Researcher: A helical leucine, ringed by antibody side chains, marks this site on the bacterial putative toxin Y4kP.

The target sequence is: MSRKRIRWTLRALRRLDEIGAYIEKDDPDAAARVVARIGTAVDALAEYPASGRPGRIKSTRELVLADIPYIIPYRISRDVEILTVMHAHQQWPQVL

The starting antibody Fv is: VH: QVQLVQSGAEVKKPGASVKVSCKAFGYTSKSGISHWVRQAPGQGLEWVGWISPILEQTNYAQKFQGRVTMTRDTSISTAYMELSRLRSDDTAVYYCARESESSPDDRIWGQGTMVTVSS VL: DIQMTQSPSSVSASVGDRVTIACRASESDDDGRNWYQQRPGKAPQLLIYAGSNLQSGVPSRFSGSGSGTDFTLTINSLQPEDFATYYCQQEHLVETTFGGGTKLEIK

Computed backbone of the complex, before any changes:
Amino acid sequence: MSRKRIRWTLRALRRLDEIGAYIEKDDPDAAARVVARIGTAVDALAEYPASGRPGRIKSTRELVLADIPYIIPYRISRDVEILTVMHAHQQWPQVL
Amino acid sequence: QVQLVQSGAEVKKPGASVKVSCKAFGYTSKSGISHWVRQAPGQGLEWVGWISPILEQTNYAQKFQGRVTMTRDTSISTAYMELSRLRSDDTAVYYCARESESSPDDRIWGQGTMVTVSS
Amino acid sequence: DIQMTQSPSSVSASVGDRVTIACRASESDDDGRNWYQQRPGKAPQLLIYAGSNLQSGVPSRFSGSGSGTDFTLTINSLQPEDFATYYCQQEHLVETTFGGGTKLEIK
């Protein structure tokens, strides 16, 4: 068992697209950098799936990015499943 | 006005491949998720897969794993679906659908592409 | 893959009738339950998304309801333009699946 596969949910990809579009209104280059930064952080979970903190929602974990204000809820099964992408100040849903 | 225009009808022999194109007009964003859905004559809708150009993510229905490839060329606003090792039960209308810029749940559909596989 | 059961496969009804179509999915997300209408020779059109939300431009005689893995489409007071085929769809995590369809025919 070397690396886990990263699986992006449809919800997570829609959320990431929404974030990119929001930033792009003011700064297209910043939008690309933020999306790439989130992608790179998530890719690291393939090697270190337990590196995120225990999530606020049962059976989830959270990858917290220190350099940009985003939190990435995920869960570990056969694969690492990326459940959504949250802004750090966003109200947390009860179910993912 | 946004719309999707698909390539024309194709007739193929068993064992061949087909590549259907889906060109987007009127969209300002390059990042919308594209879905591919097929419908055999007189039958229901069958999801084939989706592609998101953001992070180049794809997912295919299990039935099509290993036979389908979805790509996007954002420079010409075109999505592609290629299906290989065709068989007669692949005869269907193939639709592309892309999420609307105003709502991710609202999808704009192409006109469909008839692919006929004659044995 | 998501297992989907849609019933009935067809229904005959008259203008003015009330029709209910049901789906059961093996897995569910609250925001992944959708309904489509397809007229002959046309691409499908979204009617209801996320279980109960009407798509813009859809008449209020259409409604969606349900919870968990079971959800329904109801059409109140059928109109001539409602005779079409209806599909449920479930999106869950990385997968999406359509139900088998319900053909609504004029009696």
């Amino acid at each position: 068992m070397s690396r886990k596969r990263i699986r992006w949910t449809l919800r997570a990809l829609r959320r990431l697209d929404e974030i990119g579009a929001y930033i792009e209104k003011d700064d297209p280059d910043a939008a690309a950098r933020v999306v790439a930064r989130i992608g790179t952080a998530v890719d690291a979970l393939a090697e270190y799936p337990a590196s995120g903190r225990p999530g606020r929602i049962k059976s989830t974990r959270e990858l917290v990015l220190a350099d940009i204000p985003y939190i990435i809820p995920y869960r570990i099964s056969r694969d690492v499943e990326i459940l959504t992408v949250m802004h750090a100040h966003q109200q947390w849903p009860q179910v993912l | 006005q946004v719309q999707l225009v698909q390539s024309g009808a194709e007739v193929k022999k068993p064992g061949a491949s087909v590549k259907v194109s889906c060109k987007a007009f009127g969209y300002t964003s390059k990042s919308g998720i594209s879905h591919w859905v097929r419908q055999a004559p007189g039958q229901g809708l069958e999801w084939v897969g989706w592609i998101s150009p953001i992070l180049e993510q794809t997912n295919y229905a299990q039935k099509f794993q290993g036979r389908v490839t979805m790509t996007r060329d954002t420079s010409i606003s075109t999505a592609y679906m290629e299906l290989s090792r065709l068989r007669s039960d692949d005869t269907a209308v193939y639709y592309c659908a892309r999420e609307s810029e105003s709502s991710p749940d609202d999808r704009i559909w192409g006109q469909g592409t008839m692919v006929t596989v004659s044995s | 893959d998501i297992q989907m059961t849609q019933s009935p496969s067809s229904v005959s009804a008259s203008v003015g009738d009330r029709v209910t179509i049901a789906c059961r999915a093996s897995e569910s997300d609250d925001d992944g339950r959708n309904w489509y209408q397809q007229r002959p020779g046309k691409a499908p059109q979204l009617l209801i998304y996320a279980g109960s939300n009407l798509q813009s431009g859809v008449p209020s005689r259409f409604s969606g309801s349900g919870s968990g893995t079971d959800f329904t489409l109801t059409i109140n007071s059928l109109q001539p333009e409602d005779f079409a085929t209806y599909y449920c769809q479930q999106e869950h995590l990385v997968e999406t699946t359509f139900g088998g369809g319900t053909k609504l025919e004029i009696k």

What surrounds that leucine?

Modeller: Numbering each chain sequentially, it is target L10, and it meets heavy-chain I33, H35 and W50 and light-chain E91. Target R11, R14 and D17 add charges along the helix, and a strand carrying R7 and W8 lies nearby. Every structure and outcome here is a model's prediction, untested by experiment.

Researcher: Tell me plainly whether heavy-chain Q57I, in CDR-H2, helps or harms binding.

Modeller: It harms predicted binding badly. Glutamine rests against target W8 and L13, whereas isoleucine finds no lasting partner, and the antibody shifts position. A shorter, branched side chain probably cannot reach the same way. The starting design remains the current lead.

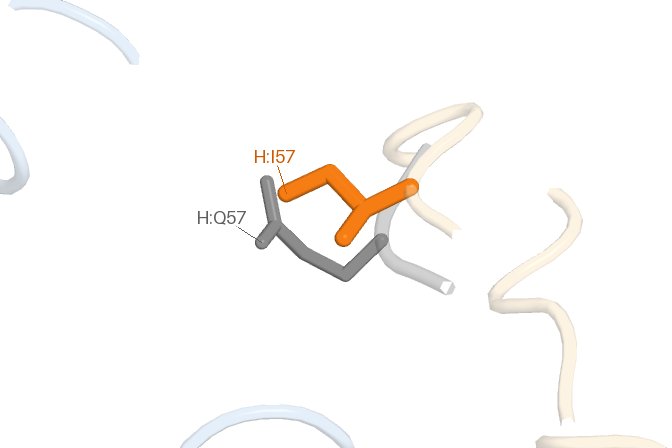
Heavy-chain Q57I is shown with the old binder overlaid on the new pose, the old side chain gray and the new orange; target residues, otherwise blue, are too distant to appear. In every panel, a dashed line is a polar contact in that particular model; the text goes by what most predictions agree on, which may be fewer bonds.

Researcher: Say what heavy-chain I33T and S52D together do to the interaction.

Modeller: They loosen the modelled interaction greatly. In CDR-H1, position 33 trades packing against target L10 for a backbone hydrogen bond to D17. In CDR-H2, the aspartate meets target L13 more fully than serine does, but puts negative charge beside D17. Repulsion and lost hydrophobic contact may both contribute.

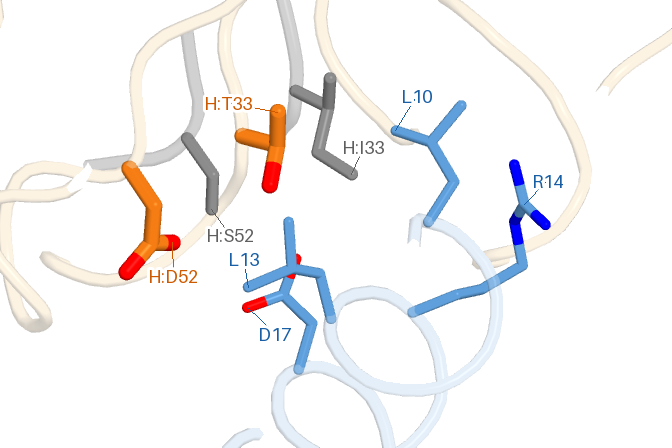
Heavy-chain I33T and S52D are shown with target L10, L13, R14 and D17.

Researcher: True or false: heavy-chain S52Y with E101L would outperform the current lead.

Modeller: True, it is predicted to. Where serine only grazes target L13, tyrosine lies against L13 and D17 and hydrogen-bonds to D17. A ring with a neutral hydroxyl plausibly suits this partly oily, partly acidic patch. In CDR-H3, L101 brushes target D17, where glutamate has no stable contact. The credit can't be divided, and both swaps carry forward.

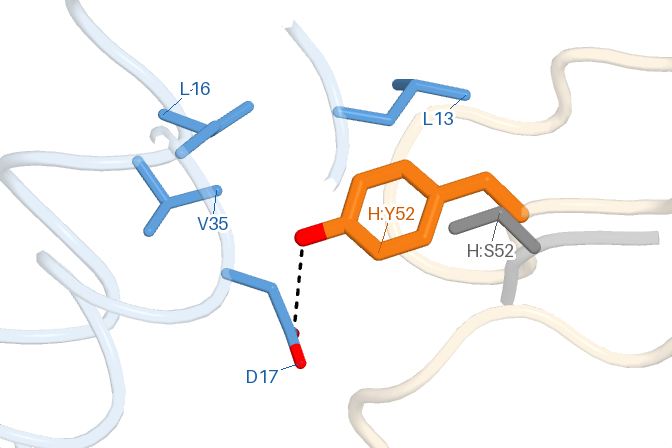
Heavy-chain S52Y is shown with target L13, L16, D17 and V35.

Researcher: Can I order heavy-chain E99K with light-chain L93Y without worrying about losing binding?

Modeller: No, binding is expected to drop. Lysine in CDR-H3 gives up the salt bridge to target R14 and merely skims L10. The CDR-L3 tyrosine keeps target T9 and reaches R7 and E81, but loses leucine's backbone hydrogen bond to L10 as the antibody moves. The charge reversal is a plausible cause, though it isn't isolated.

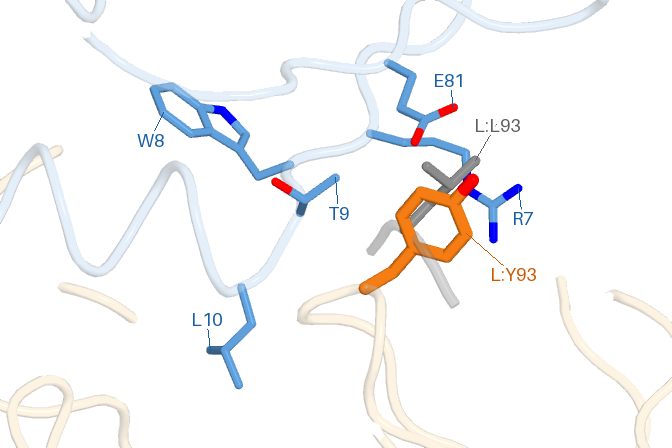
Light-chain L93Y is shown with target R7, W8, T9, L10 and E81, the old binder overlaid on the new pose.

Researcher: Where does heavy-chain I33N land relative to the current lead?

Modeller: Below it in predicted binding. Isoleucine nestles against target L10 and L13, while asparagine only grazes L10 and D17. That leucine pair appears to prefer a nonpolar neighbour.

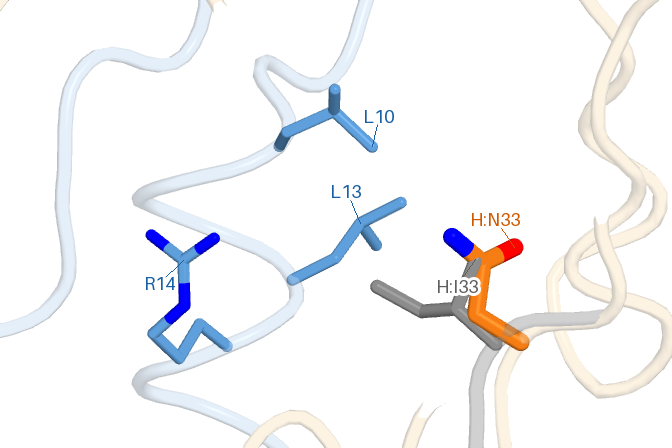
Heavy-chain I33N is shown with target L10, L13 and R14.

Researcher: Does heavy-chain I33Y with N59D help or harm?

Modeller: It harms computed binding severely. Tyrosine sits against target L13 and D17, leaving L10. In CDR-H2, position 59 exchanges a hydrogen bond to target R7 for a salt bridge to R5. The antibody shifts, and heavy-chain S31 and G32 lose their hydrogen bonds to target D17. The ring may be too bulky, but either swap could be responsible.

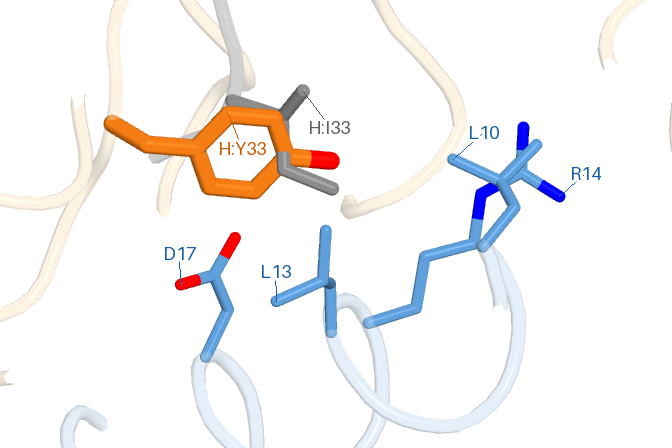
Heavy-chain I33Y is shown with target L10, L13, R14 and D17.

Researcher: What do light-chain L93G and V94L do to the interaction?

Modeller: Nothing notable; the predicted interaction holds. Glycine keeps the backbone hydrogen bond to target L10 but lets go of T9. Leucine at 94 keeps valine's contact with target R7 and adds T9 and E81, perhaps compensating. Neither swap is kept.

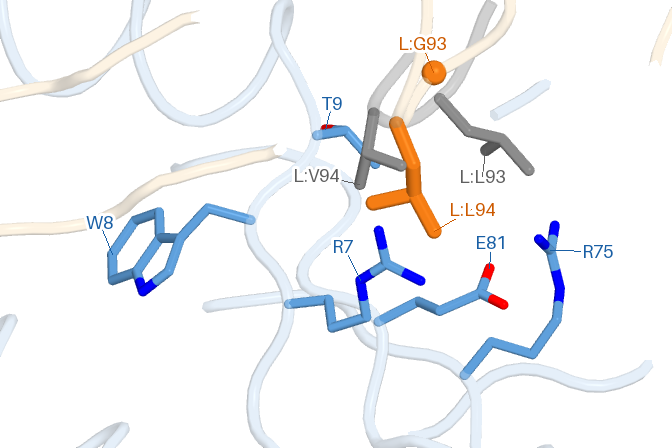
Light-chain L93G and V94L are shown with target R7, W8, T9, R75 and E81.

Researcher: True or false: heavy-chain P104L with light-chain E95D would beat the current lead.

Modeller: True, modelled binding improves. In CDR-H3, leucine settles against target R14 and E18, which proline hardly reaches. Light-chain position 95 just brushes target L10 with either acid. Packing along the carbon stems of those charged target residues may explain the gain, though neither swap is isolated. Both join the current lead.

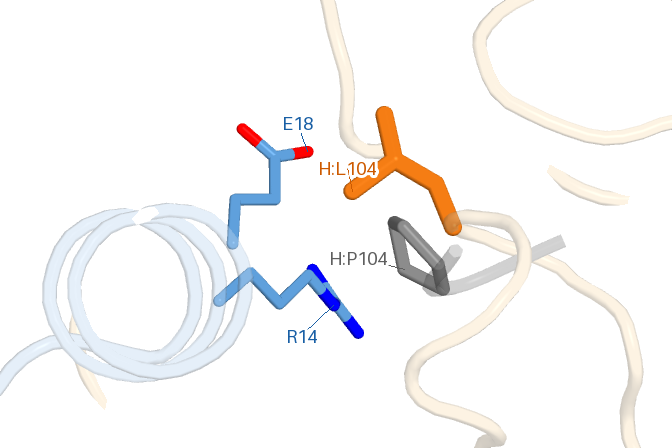
Heavy-chain P104L is shown with target R14 and E18.

Researcher: Can I order heavy-chain R107E without risking binding?

Modeller: No, predicted binding falls. This CDR-H3 arginine sits near target R14, so reversing its charge looks attractive, yet glutamate finds no steady partner. Hydrogen bonds also vanish from heavy-chain Y52 to target D17 and from light-chain L93 to target L10. The cost may be indirect, through the arrangement of the loops.

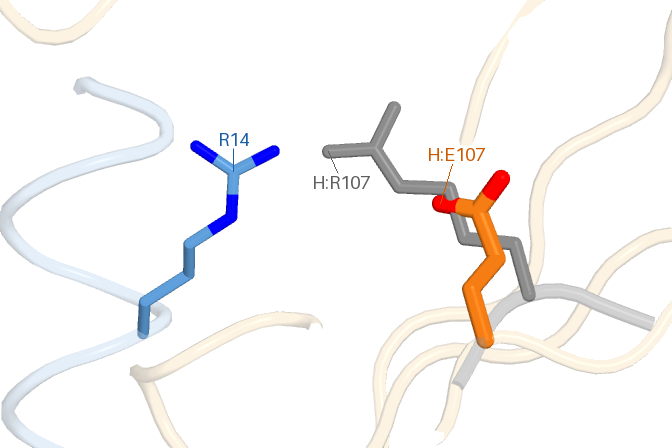
Heavy-chain R107E is shown with target R14.

Researcher: Where does the light-chain V94F variant land?

Modeller: Above the current lead in predicted binding, so it takes over. Valine meets only target R7, whereas phenylalanine spreads across R7, W8, T9 and E81. Broader cover of the strands apparently outweighs a lost salt bridge between light-chain D29 and target R11.

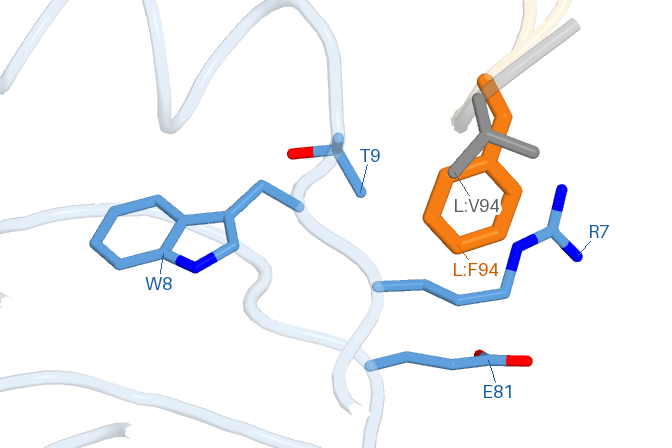
Light-chain V94F is shown with target R7, W8, T9 and E81.

Researcher: Tell me whether light-chain D31Y with F94I helps or harms.

Modeller: It harms expected binding considerably. In CDR-L1, tyrosine leans on target R11 and R14 and hydrogen-bonds to R14, but forfeits the salt bridge to R11. Isoleucine at 94 loses target W8 and T9. The new contacts seemingly cannot repay those combined losses.

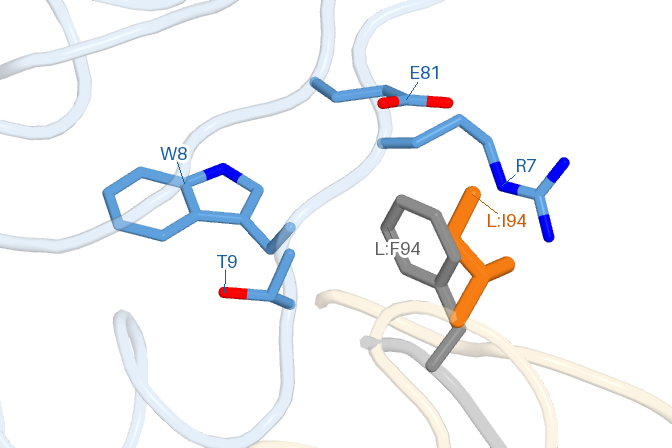
Light-chain F94I is shown with target R7, W8, T9 and E81.

Researcher: Say what heavy-chain I33E and Q57F do to the interaction.

Modeller: They loosen it sharply in the prediction. Glutamate keeps target L10 and gains a salt bridge to R14, but leaves L13. Phenylalanine still meets target W8, yet cannot make the hydrogen bonds that glutamine now forms with the backbone of target I6 and W8. Heavy-chain L55 also loses target W8 and L16. Either swap may contribute.

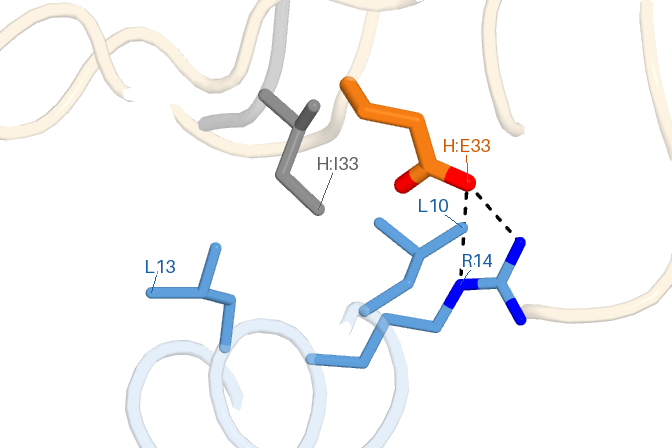
Heavy-chain I33E is shown with target L10, L13 and R14.

Researcher: True or false: light-chain L93G with F94L would outperform the current lead.

Modeller: False, it is predicted to underperform. Glycine again keeps its backbone bond and loses target T9, while leucine lacks the ring's contacts with target W8 and E81. The same pair ties with the earlier valine-bearing lead, which suggests that the cost is giving up phenylalanine.

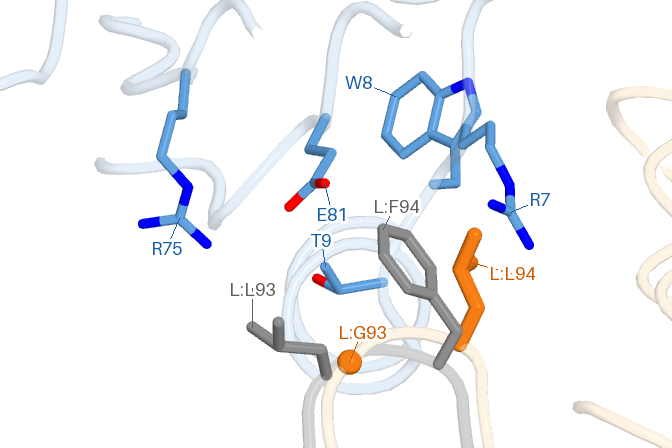
Light-chain L93G and F94L are shown with target R7, W8, T9, R75 and E81.

Researcher: Can I safely order light-chain D31N with F94L?

Modeller: No, binding is expected to drop steeply. Asparagine reduces the salt bridge with target R11 to a hydrogen bond, and leucine again misses target W8 and E81. This variant fares worse than the previous one, which shares F94L, hinting that the charge at 31 matters.

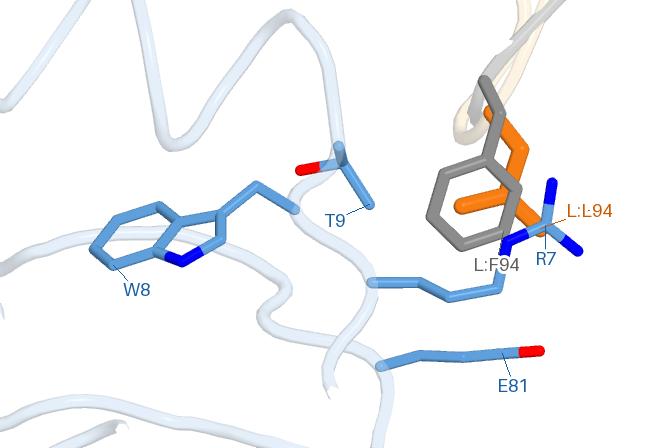
Light-chain F94L is shown with target R7, W8, T9 and E81.

Researcher: Where does heavy-chain S31R land?

Modeller: On par in predicted binding. This CDR-H1 serine only skims target D17, while arginine lies along target D17 and G20 and forms a salt bridge with E24. The contacts don't explain why no gain follows. The current lead keeps serine.

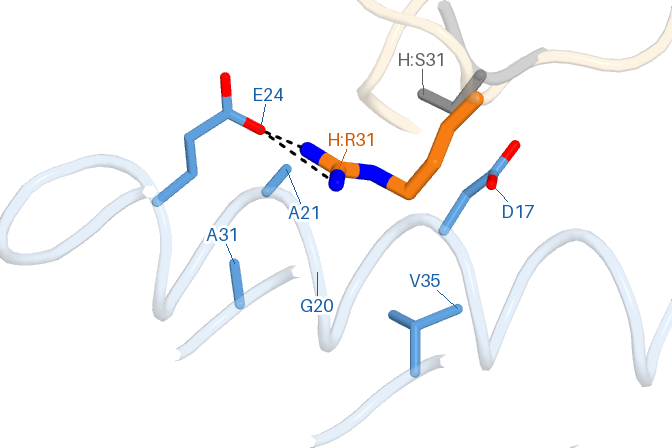
Heavy-chain S31R is shown with target D17, G20, A21 and E24.

Researcher: Which design comes out best overall?

Modeller: The one carrying heavy-chain S52Y, E101L and P104L with light-chain E95D and V94F. It is predicted to bind far better than the start, with a confidently modelled interface.

Its sequence is: VH: QVQLVQSGAEVKKPGASVKVSCKAFGYTSKSGISHWVRQAPGQGLEWVGWIYPILEQTNYAQKFQGRVTMTRDTSISTAYMELSRLRSDDTAVYYCARESLSSLDDRIWGQGTMVTVSS VL: DIQMTQSPSSVSASVGDRVTIACRASESDDDGRNWYQQRPGKAPQLLIYAGSNLQSGVPSRFSGSGSGTDFTLTINSLQPEDFATYYCQQEHLFDTTFGGGTKLEIK

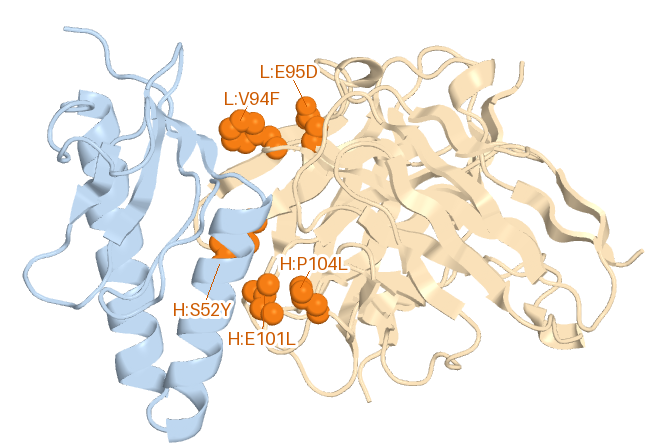
The final complex is shown with the target pale blue, the binder pale orange and the side chains that differ from the start as orange spheres.

Researcher: What does this target want from a binder?

Modeller: The predictions favor hydrophobic cover for target L10 and L13, supplied by heavy-chain I33 and W50, with heavy-chain Y52 offering a ring and a hydrogen bond to target D17. Along the strands, they favor a broad aromatic at light-chain 94 and hydrogen-bonding amides at heavy-chain 57 and 59. Acids answer the arginines: light-chain D31 for target R11, and heavy-chain E99 and light-chain E91 for target R14. Leucines at heavy-chain 101 and 104 accompany gains, though only in paired swaps.

They disfavor polar or bulky replacements for heavy-chain I33, shrinking light-chain F94, removing the acids at light-chain 31 or heavy-chain 99, and adding acids at heavy-chain 52 or 107. Several of those cautions also rest on paired swaps.